User: My target is a TfoX N-terminal domain-containing protein from Mucilaginibacter: MPYDKFLAERLRMALARVPNIVVEEQYKMGGVTFMVNDIMCTRAHRSGGIMQRCLPQLTDELVKNAGVQRMEMRGKPLKTGWLLISPEAVDSEAEFEFWLDIALEAGKVAKPSKKRTE

The starting nanobody is: QVQLVESGGGSVQAGGSLRLSCAASGTTGKPYLFGWFRQAPGKEREGVAALNSLAGETYYADSVKGRFTVSLDNAKNTVYLQMNSLKPEDTALYYCAASSRFSLNTLENPEYYYWGQGTQVTVSA

The two are predicted to dock like this:
């Protein structure tokens, strides 16, 4: 199934209102990733939820929220700093804005990736 | 909506202490960001201290570091500002502020959506 286009548009519109950032979209692996100032920030995931950054030290507390879990790779949870958020957890505008704030703040302190030749 | 009510202001001599309280009430969104601001006559409002309750972090203006302490009592939904070693230049109207948004580096006015009405602090020489 393709990613949730409504959710992706919601992210796009919200990011467009953030001052002083450069946003780039990357369409890979059945989803759309939003790069903010060259940092992977948030992504409309192919399963219909959001994959996003968080501050690594907040991971344990943030996953206590319903519909929020550690990002997994091959059935194993990643350590810290990444969340998978169900659509139900961002249903209200207040919930959506809160999670986007978490992602944006985490992106500000993340180290930029070196540009790749790939 | 969140309502904020400050108390604990008053007059004190230089070197003294005061503890400001800010009771938060309301049913809309849980605030994670709390701040104290002040405005002296003829000056712009400035951030004094802030607390991000989710990150467990506090922030202070350079002019109050080491003298002021911000804290939160979750059970009472009350934010405190303990002000020690008060100076005449600390005389101002002190405001409590809050936001349900998430932010780090939180001494800036635009980060706060809810504001109290202020409590006066007067420090005589």
């Amino acid at each position: 199934m393709p990613y949730d286009k409504f959710l992706a548009e919601r992210l796009r519109m919200a990011l467009a209102r953030v001052p002083n950032i450069v946003v780039e979209e990357q369409y890979k692996m059945g989803g759309v990733t939003f790069m903010v100032n060259d940092i992977m920030c948030t992504r409309a995931h192919r399963s219909g939820g959001i994959m996003q950054r968080c501050l690594p030290q907040l991971t344990d507390e943030l996953v206590k929220n319903a519909g929020v879990q550690r990002m997994e790779m091959r059935g194993k949870p990643l350590k810290t700093g990444w969340l998978l958020i169900s659509p139900e957890a961002v249903d209200s505008e207040a919930e959506f804005e809160f999670w986007l704030d978490i992602a944006l703040e985490a992106g500000k302190v993340a180290k930029p990736s070196k540009k790749r030749t790939e | 909506q969140v309502q904020l009510v400050e108390s604990g202001g008053g007059s004190v001599q230089a070197g003294g202490s005061l503890r400001l309280s800010c009771a938060a009430s309301g049913t809309t969104g849980k605030p994670y960001l709390f701040g104290w601001f002040r405005q002296a006559p003829g000056k712009e409002r400035e951030g004094v201290a802030a607390l991000n309750s989710l990150a467990g972090e506090t922030y202070y203006a350079d002019s109050v570091k080491g003298r002021f302490t911000v804290s939160l009592d979750n059970a009472k939904n009350t934010v405190y500002l303990q002000m020690n070693s008060l100076k005449p230049e600390d005389t101002a109207l002190y405001y409590c502020a809050a936001s349900s948004r998430f932010s780090l580096n939180t001494l800036e006015n635009p980060e706060y959506y809810y504001w109290g009405q202020g409590t006066q602090v007067t420090v005589s020489a």

How does it sit?

Reply: It has no reliably predicted pose. All structures and binding effects here are computational judgments, not measurements. Numbering runs sequentially along each chain, without an antibody scheme. Each trial mutates the incumbent, the best design so far.

User: Is binding worse or better with R101K, in CDR3?

Reply: Binder Arg101 has no assignable contacts to begin with. Predicted binding is worse. The variant also lacks a dependable pose, so contacts cannot explain why.

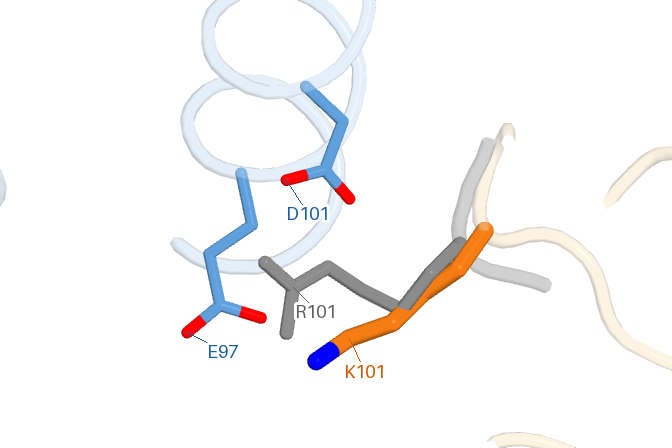
R101K near target Glu97 and Asp101, with the old side chain gray, the new orange and target residues blue. Only one of the repeated predictions is pictured each time, with dashes for its possible hydrogen bonds; some don't hold up in repeat predictions, and the text doesn't count them.

User: Is L54R, in CDR2, an improvement or a regression?

Reply: Binder Leu54 has no established partners, and replacing it is a predicted regression. Placement stays uncertain, leaving the cause open.

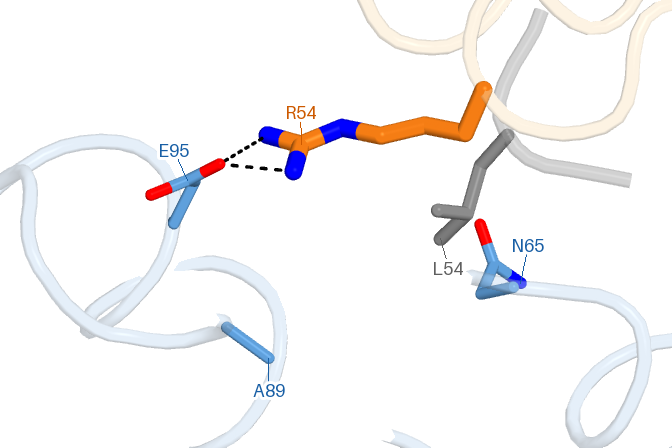
L54R with target Asn65, Ala89 and Glu95, the old binder overlaid on the new pose.

User: Do Y32M, in CDR1, and R101H make a better or worse binder?

Reply: Neither original residue has a defined contact. The prediction is a worse binder, still unplaced, and neither mutation can be singled out.

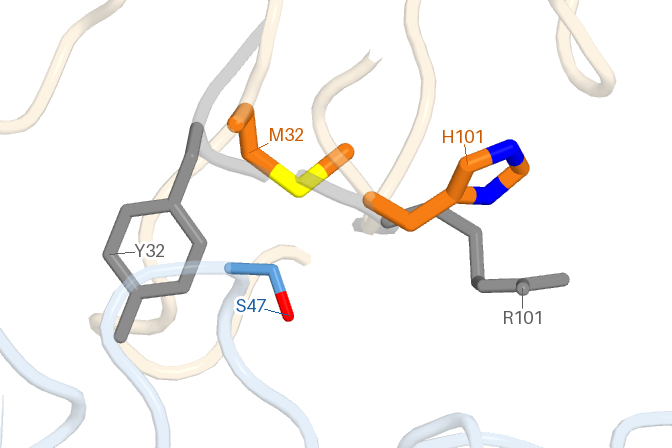
Y32M and R101H with target Ser47, the old binder overlaid on the new pose.

User: Does G29L, in CDR1, improve binding, or is it a liability?

Reply: Binder Gly29 has no known partner. The mutation improves predicted binding and joins the incumbent. A pose emerges, with Leu29 against target Ala94; leucine may add nonpolar contact while restraining a flexible loop.

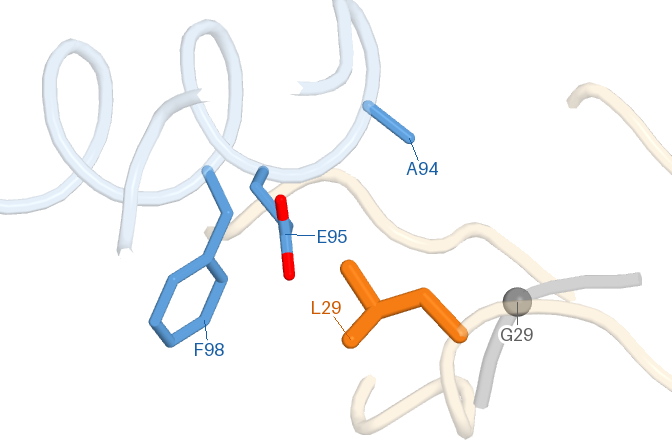
G29L near target Ala94, Glu95 and Phe98.

User: Is binding worse or better with F102L, in CDR3?

Reply: Binder Phe102 nestles among target Leu58, Phe98, Asp101, Ile102 and Glu105, its backbone hydrogen-bonding to that aspartate. Predicted binding is far worse with leucine. The pose becomes unreliable, perhaps because leucine cannot fill the ring's space.

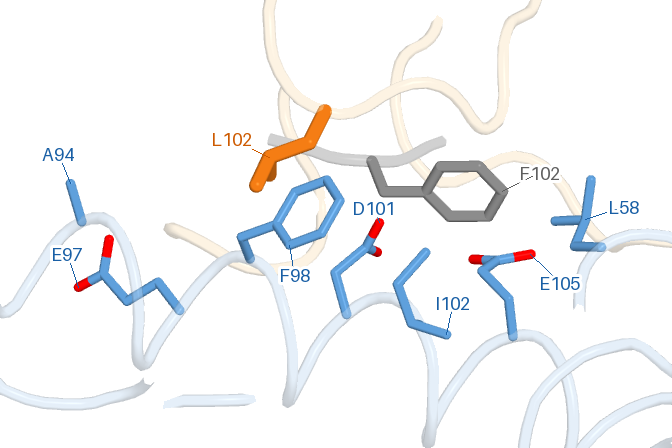
F102L amid target Leu58, Phe98, Asp101, Ile102 and Glu105.

User: CDR2's Ala55 grazes target Leu58. Is A55L an improvement or a regression?

Reply: Neither; it is predicted to perform about on par, so alanine stays. Leucine rests against target Leu58, but that extra contact apparently adds little.

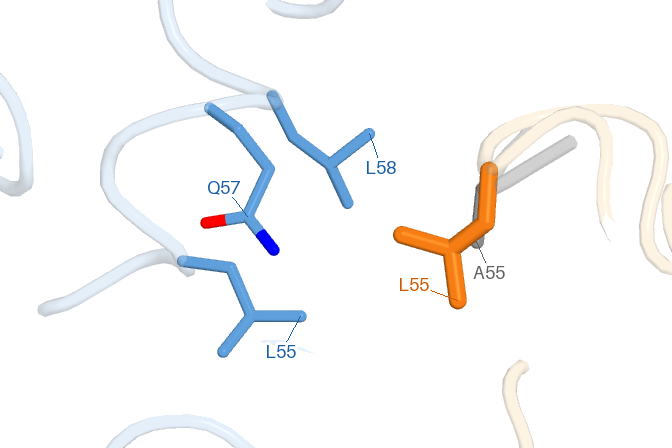
A55L near target Leu55, Gln57 and Leu58.

User: CDR3's Ser103 just brushes target Glu105. Does S103R make a better or worse binder?

Reply: A far better binder by prediction, and the new incumbent. Arg103 forms a salt bridge with target Asp101, and binder Leu104 gains a backbone hydrogen bond to target Glu105. A long, positive side chain probably suits this acidic helix face.

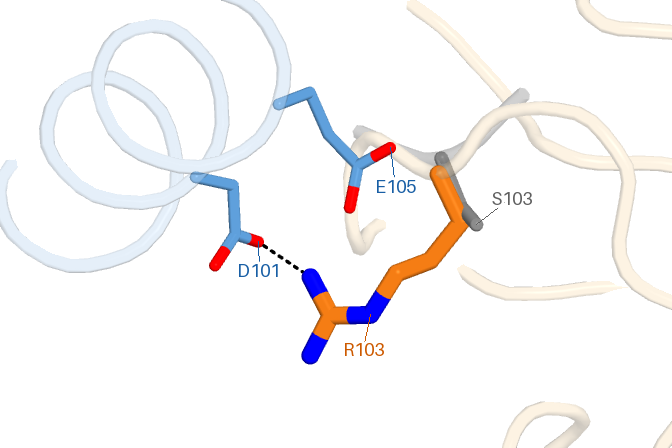
S103R near target Asp101 and Glu105.

User: Do L54Y and R101Y together help or hurt?

Reply: Binder Leu54 touches target Leu58 and Phe98; binder Arg101 lies against target Glu97 and pairs with target Asp101. The mutations hurt predicted binding badly. No dependable pose remains, possibly through lost charge, added bulk or both.

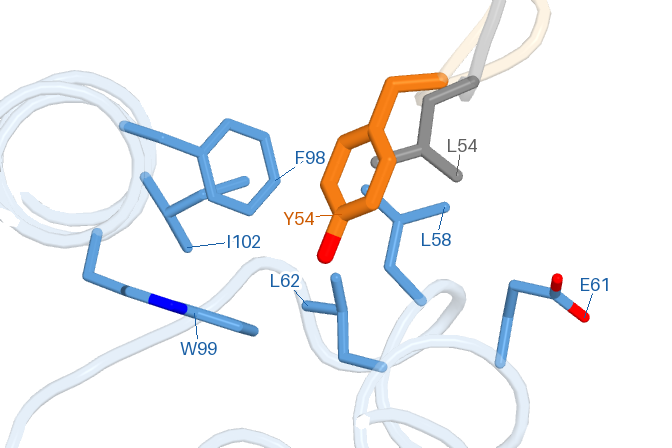
L54Y overlaid on the earlier pose, near target Leu58, Glu61 and Phe98.

User: Is binding worse or better with L54K plus E57Q?

Reply: Binder Leu54 has those same contacts, while CDR2's Glu57 skims target Gln57. Modelled binding is far worse. Lys54 meets target Phe98 and hydrogen-bonds to target Asn65 through backbone and side chain; the binder's new Gln57 touches target Leu58. These contacts may not repay the loss of leucine's hydrophobic fit.

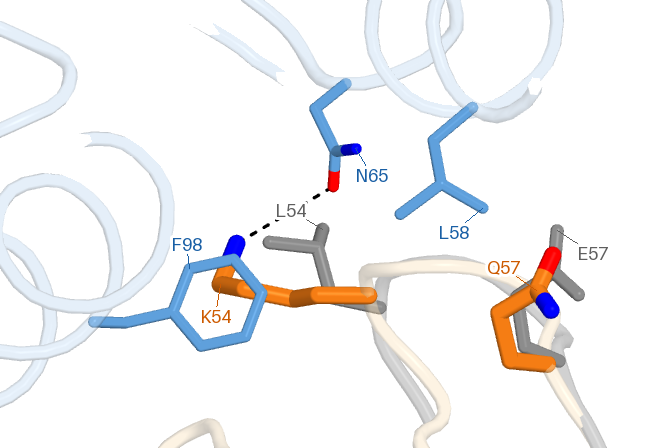
L54K and E57Q with target Leu58, Asn65 and Phe98, the old binder overlaid on the new pose.

User: CDR1's Lys30 and Pro31 make no lasting target contact. Is K30R with P31I an improvement or a regression?

Reply: A large predicted improvement, and both carry forward. Arg30 hydrogen-bonds to target Asn65, salt-bridges target Glu95 and leans on target Phe98. Ile31 finds no steady partner. Arginine's broad, charged tip plausibly helps, though removing proline could also reshape the loop.

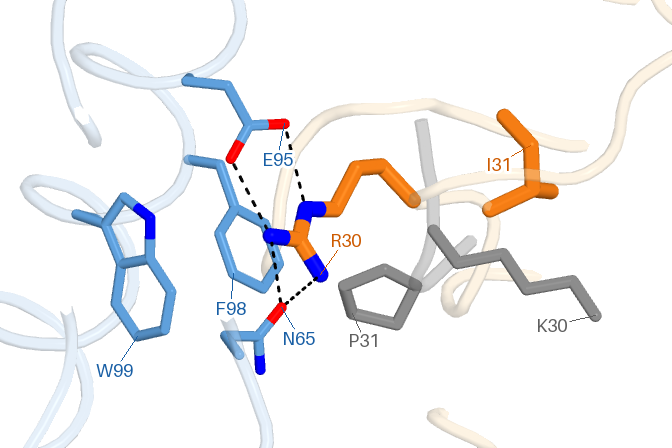
K30R and P31I near target Asn65, Glu95, Phe98 and Trp99.

User: Does L104P, in CDR3, make a better or worse binder?

Reply: Binder Leu104 touches target Leu55 and Glu105, with a backbone hydrogen bond to the latter. Expect a far worse binder. Proline holds no steady contact and the pose shifts: binder Arg30 trades its partners for target Glu61, while binder Leu29 meets target Glu95 and Phe98. Proline's rigidity and missing amide hydrogen may dislodge the loop.

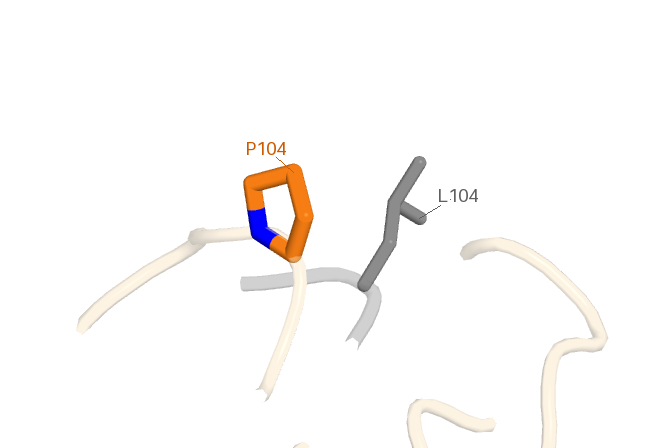
L104P, with the old binder overlaid on the new pose and no target residue close enough to draw.

User: Do R30L and F102M improve binding, or are they a liability?

Reply: Binder Arg30 engages target Asn65, Glu95 and Phe98, while binder Phe102 covers target Phe98, Asp101, Ile102 and Glu105. The pair is a major predicted liability. The pose becomes uncertain, plausibly because a charge and an aromatic anchor vanish together.

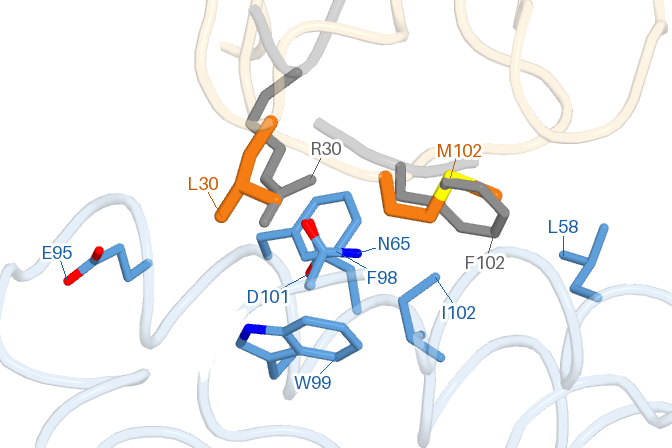
R30L and F102M near target Asn65, Glu95, Phe98 and Ile102.

User: Binder Leu54 rests on target Leu58, and binder Leu104 on target Leu55 and Glu105. Is binding worse or better with L54Y and L104K?

Reply: Far worse in the prediction, with no trustworthy pose. Both spots may prefer leucine's nonpolar shape, but the effects cannot be separated.

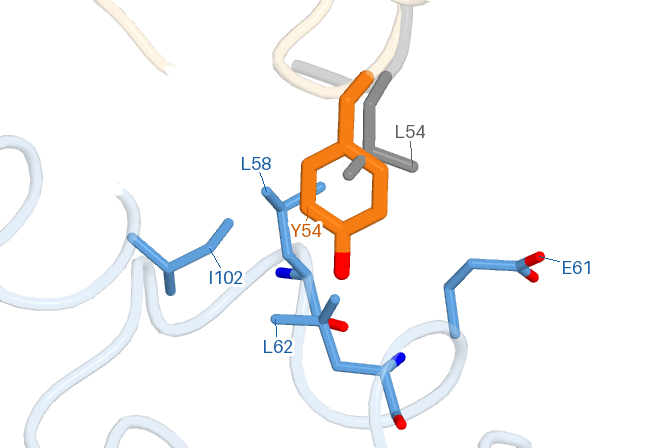
L54Y overlaid on the earlier pose, near target Leu58, Glu61, Leu62 and Ile102.

User: Is L54W with R101H an improvement or a regression?

Reply: Binder Leu54 contacts target Leu58, and binder Arg101 salt-bridges target Glu97 and Asp101. This is a large computed regression, without a settled pose. Tryptophan may crowd the site, and shorter, mostly neutral histidine probably cannot replace those bridges.

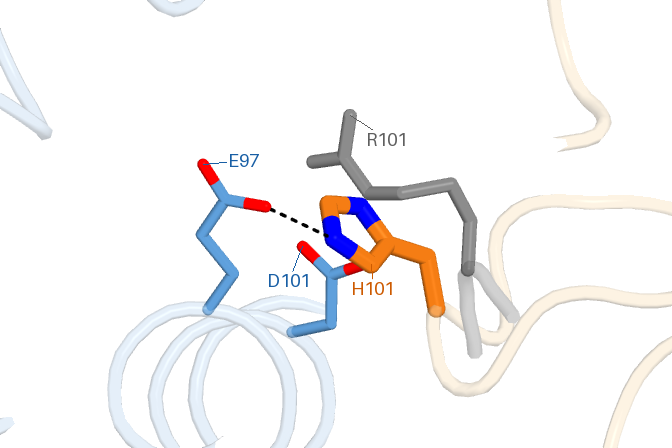
R101H near target Glu97 and Asp101.

User: Binder Arg103 pairs with target Asp101. Does R103K make a better or worse binder?

Reply: A worse binder, as modelled. Lysine keeps the salt bridge and binder Phe102 gains contact with target Leu58, but binder Leu104 loses its backbone bond to target Glu105. Arginine's shape may help position the loop beyond supplying charge.

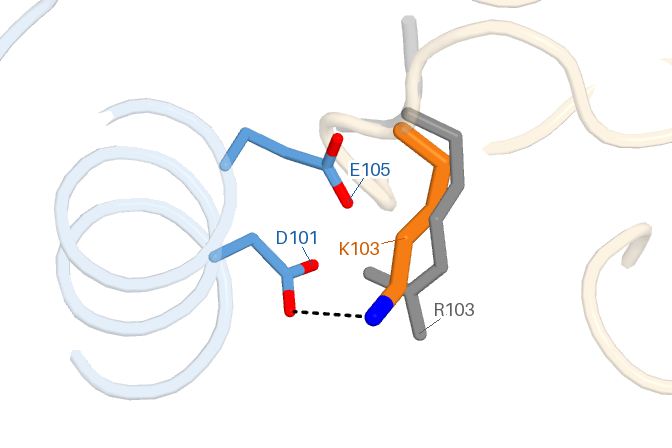
R103K near target Asp101 and Glu105.

User: Do Y32H and L104Y help or hurt?

Reply: Binder Tyr32 sits against target Phe98, and binder Leu104 against target Leu55 and Glu105. Predicted binding suffers greatly. Both replacements keep those neighbors, but the backbone bond to target Glu105 disappears, which may explain part of the drop.

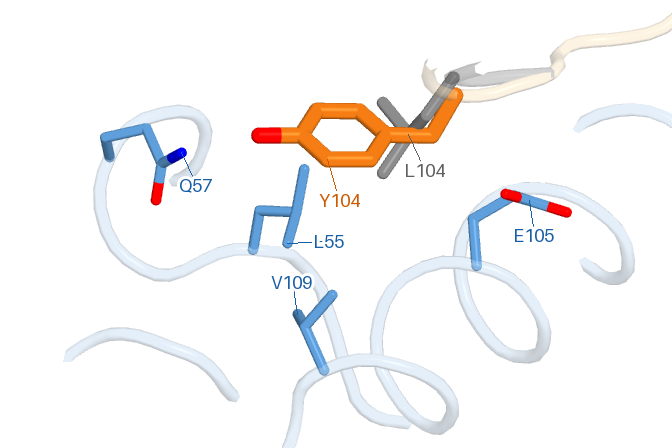
L104Y near target Leu55, Gln57, Glu105 and Val109.

User: Binder Arg30 reaches target Asn65, Glu95 and Phe98. Is binding worse or better with R30S?

Reply: Worse, by prediction. Serine has no stable partner, and binder Leu104 lets go of target Glu105, although binder Leu54 and Phe102 pick up target Glu61 and Leu58, respectively. This single mutation suggests that arginine's reach and charge matter in their own right.

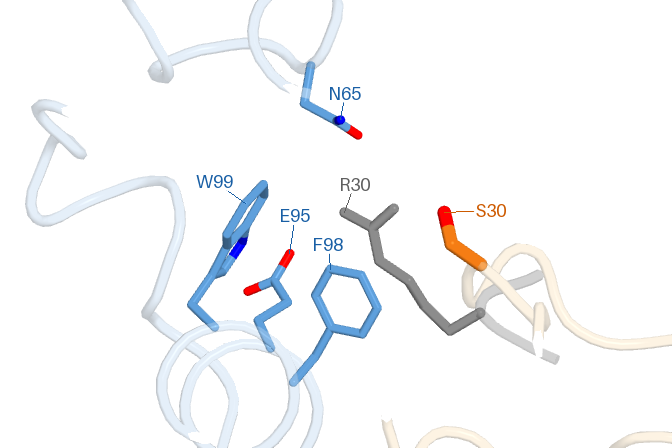
R30S near target Asn65, Glu95, Phe98 and Trp99.

User: Is R30K with L104A an improvement or a regression?

Reply: Binder Arg30 starts with those same partners, and binder Leu104 with target Leu55 and Glu105. The result is a large predicted regression. In a shifted pose, Lys30 pairs with target Glu61, Ala104 has no consistent contact, and binder Arg103 loses target Asp101. Shortening both anchors may let the binder slide, and new contacts elsewhere apparently do not compensate.

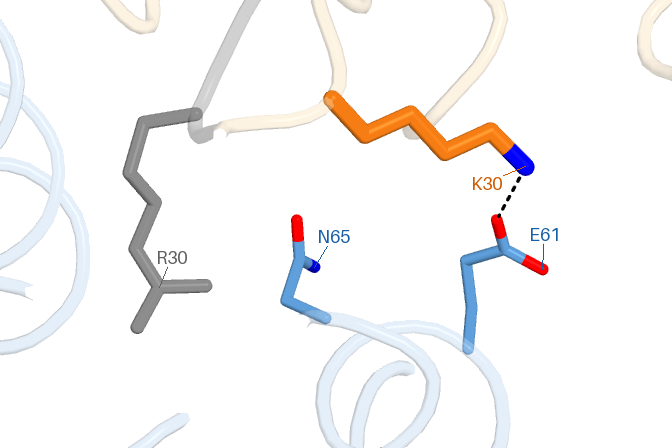
R30K with target Glu61 and Asn65, the old binder overlaid on the new pose.

User: Which design comes out best, and what does this target want?

Reply: The best carries G29L, K30R, P31I and S103R: QVQLVESGGGSVQAGGSLRLSCAASGTTLRIYLFGWFRQAPGKEREGVAALNSLAGETYYADSVKGRFTVSLDNAKNTVYLQMNSLKPEDTALYYCAASSRFRLNTLENPEYYYWGQGTQVTVSA

It is predicted to bind far better than the start, with a confidently modelled interface.

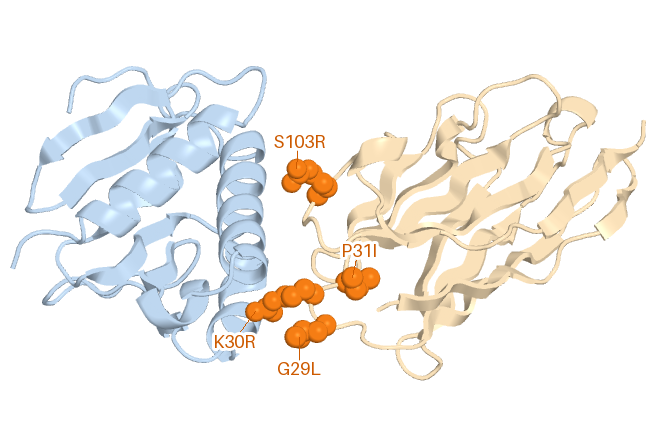
The final complex, target pale blue and binder pale orange, with side chains changed from the start as orange spheres.

The predictions favor hydrophobic packing on the target's helices, flanked by arginines facing acidic residues. Binder Phe102 lies against target Phe98 and Ile102, supported by binder Tyr32 on that same phenylalanine and binder Leu54 on target Leu58. Binder Arg30 pairs with target Glu95, binder Arg101 with target Glu97 and Asp101, and binder Arg103 with target Asp101. Binder Leu104 adds packing on target Leu55 and a backbone bond to target Glu105. Leucine is favored over glycine at binder position 29, though it makes no steady final contact.

They disfavor lysine at binder position 101 or 103, serine at 30, leucine at 102, proline at 104 and arginine at 54. Aromatic residues at 54 or 104 also look unfavorable, although that evidence comes only from paired mutations.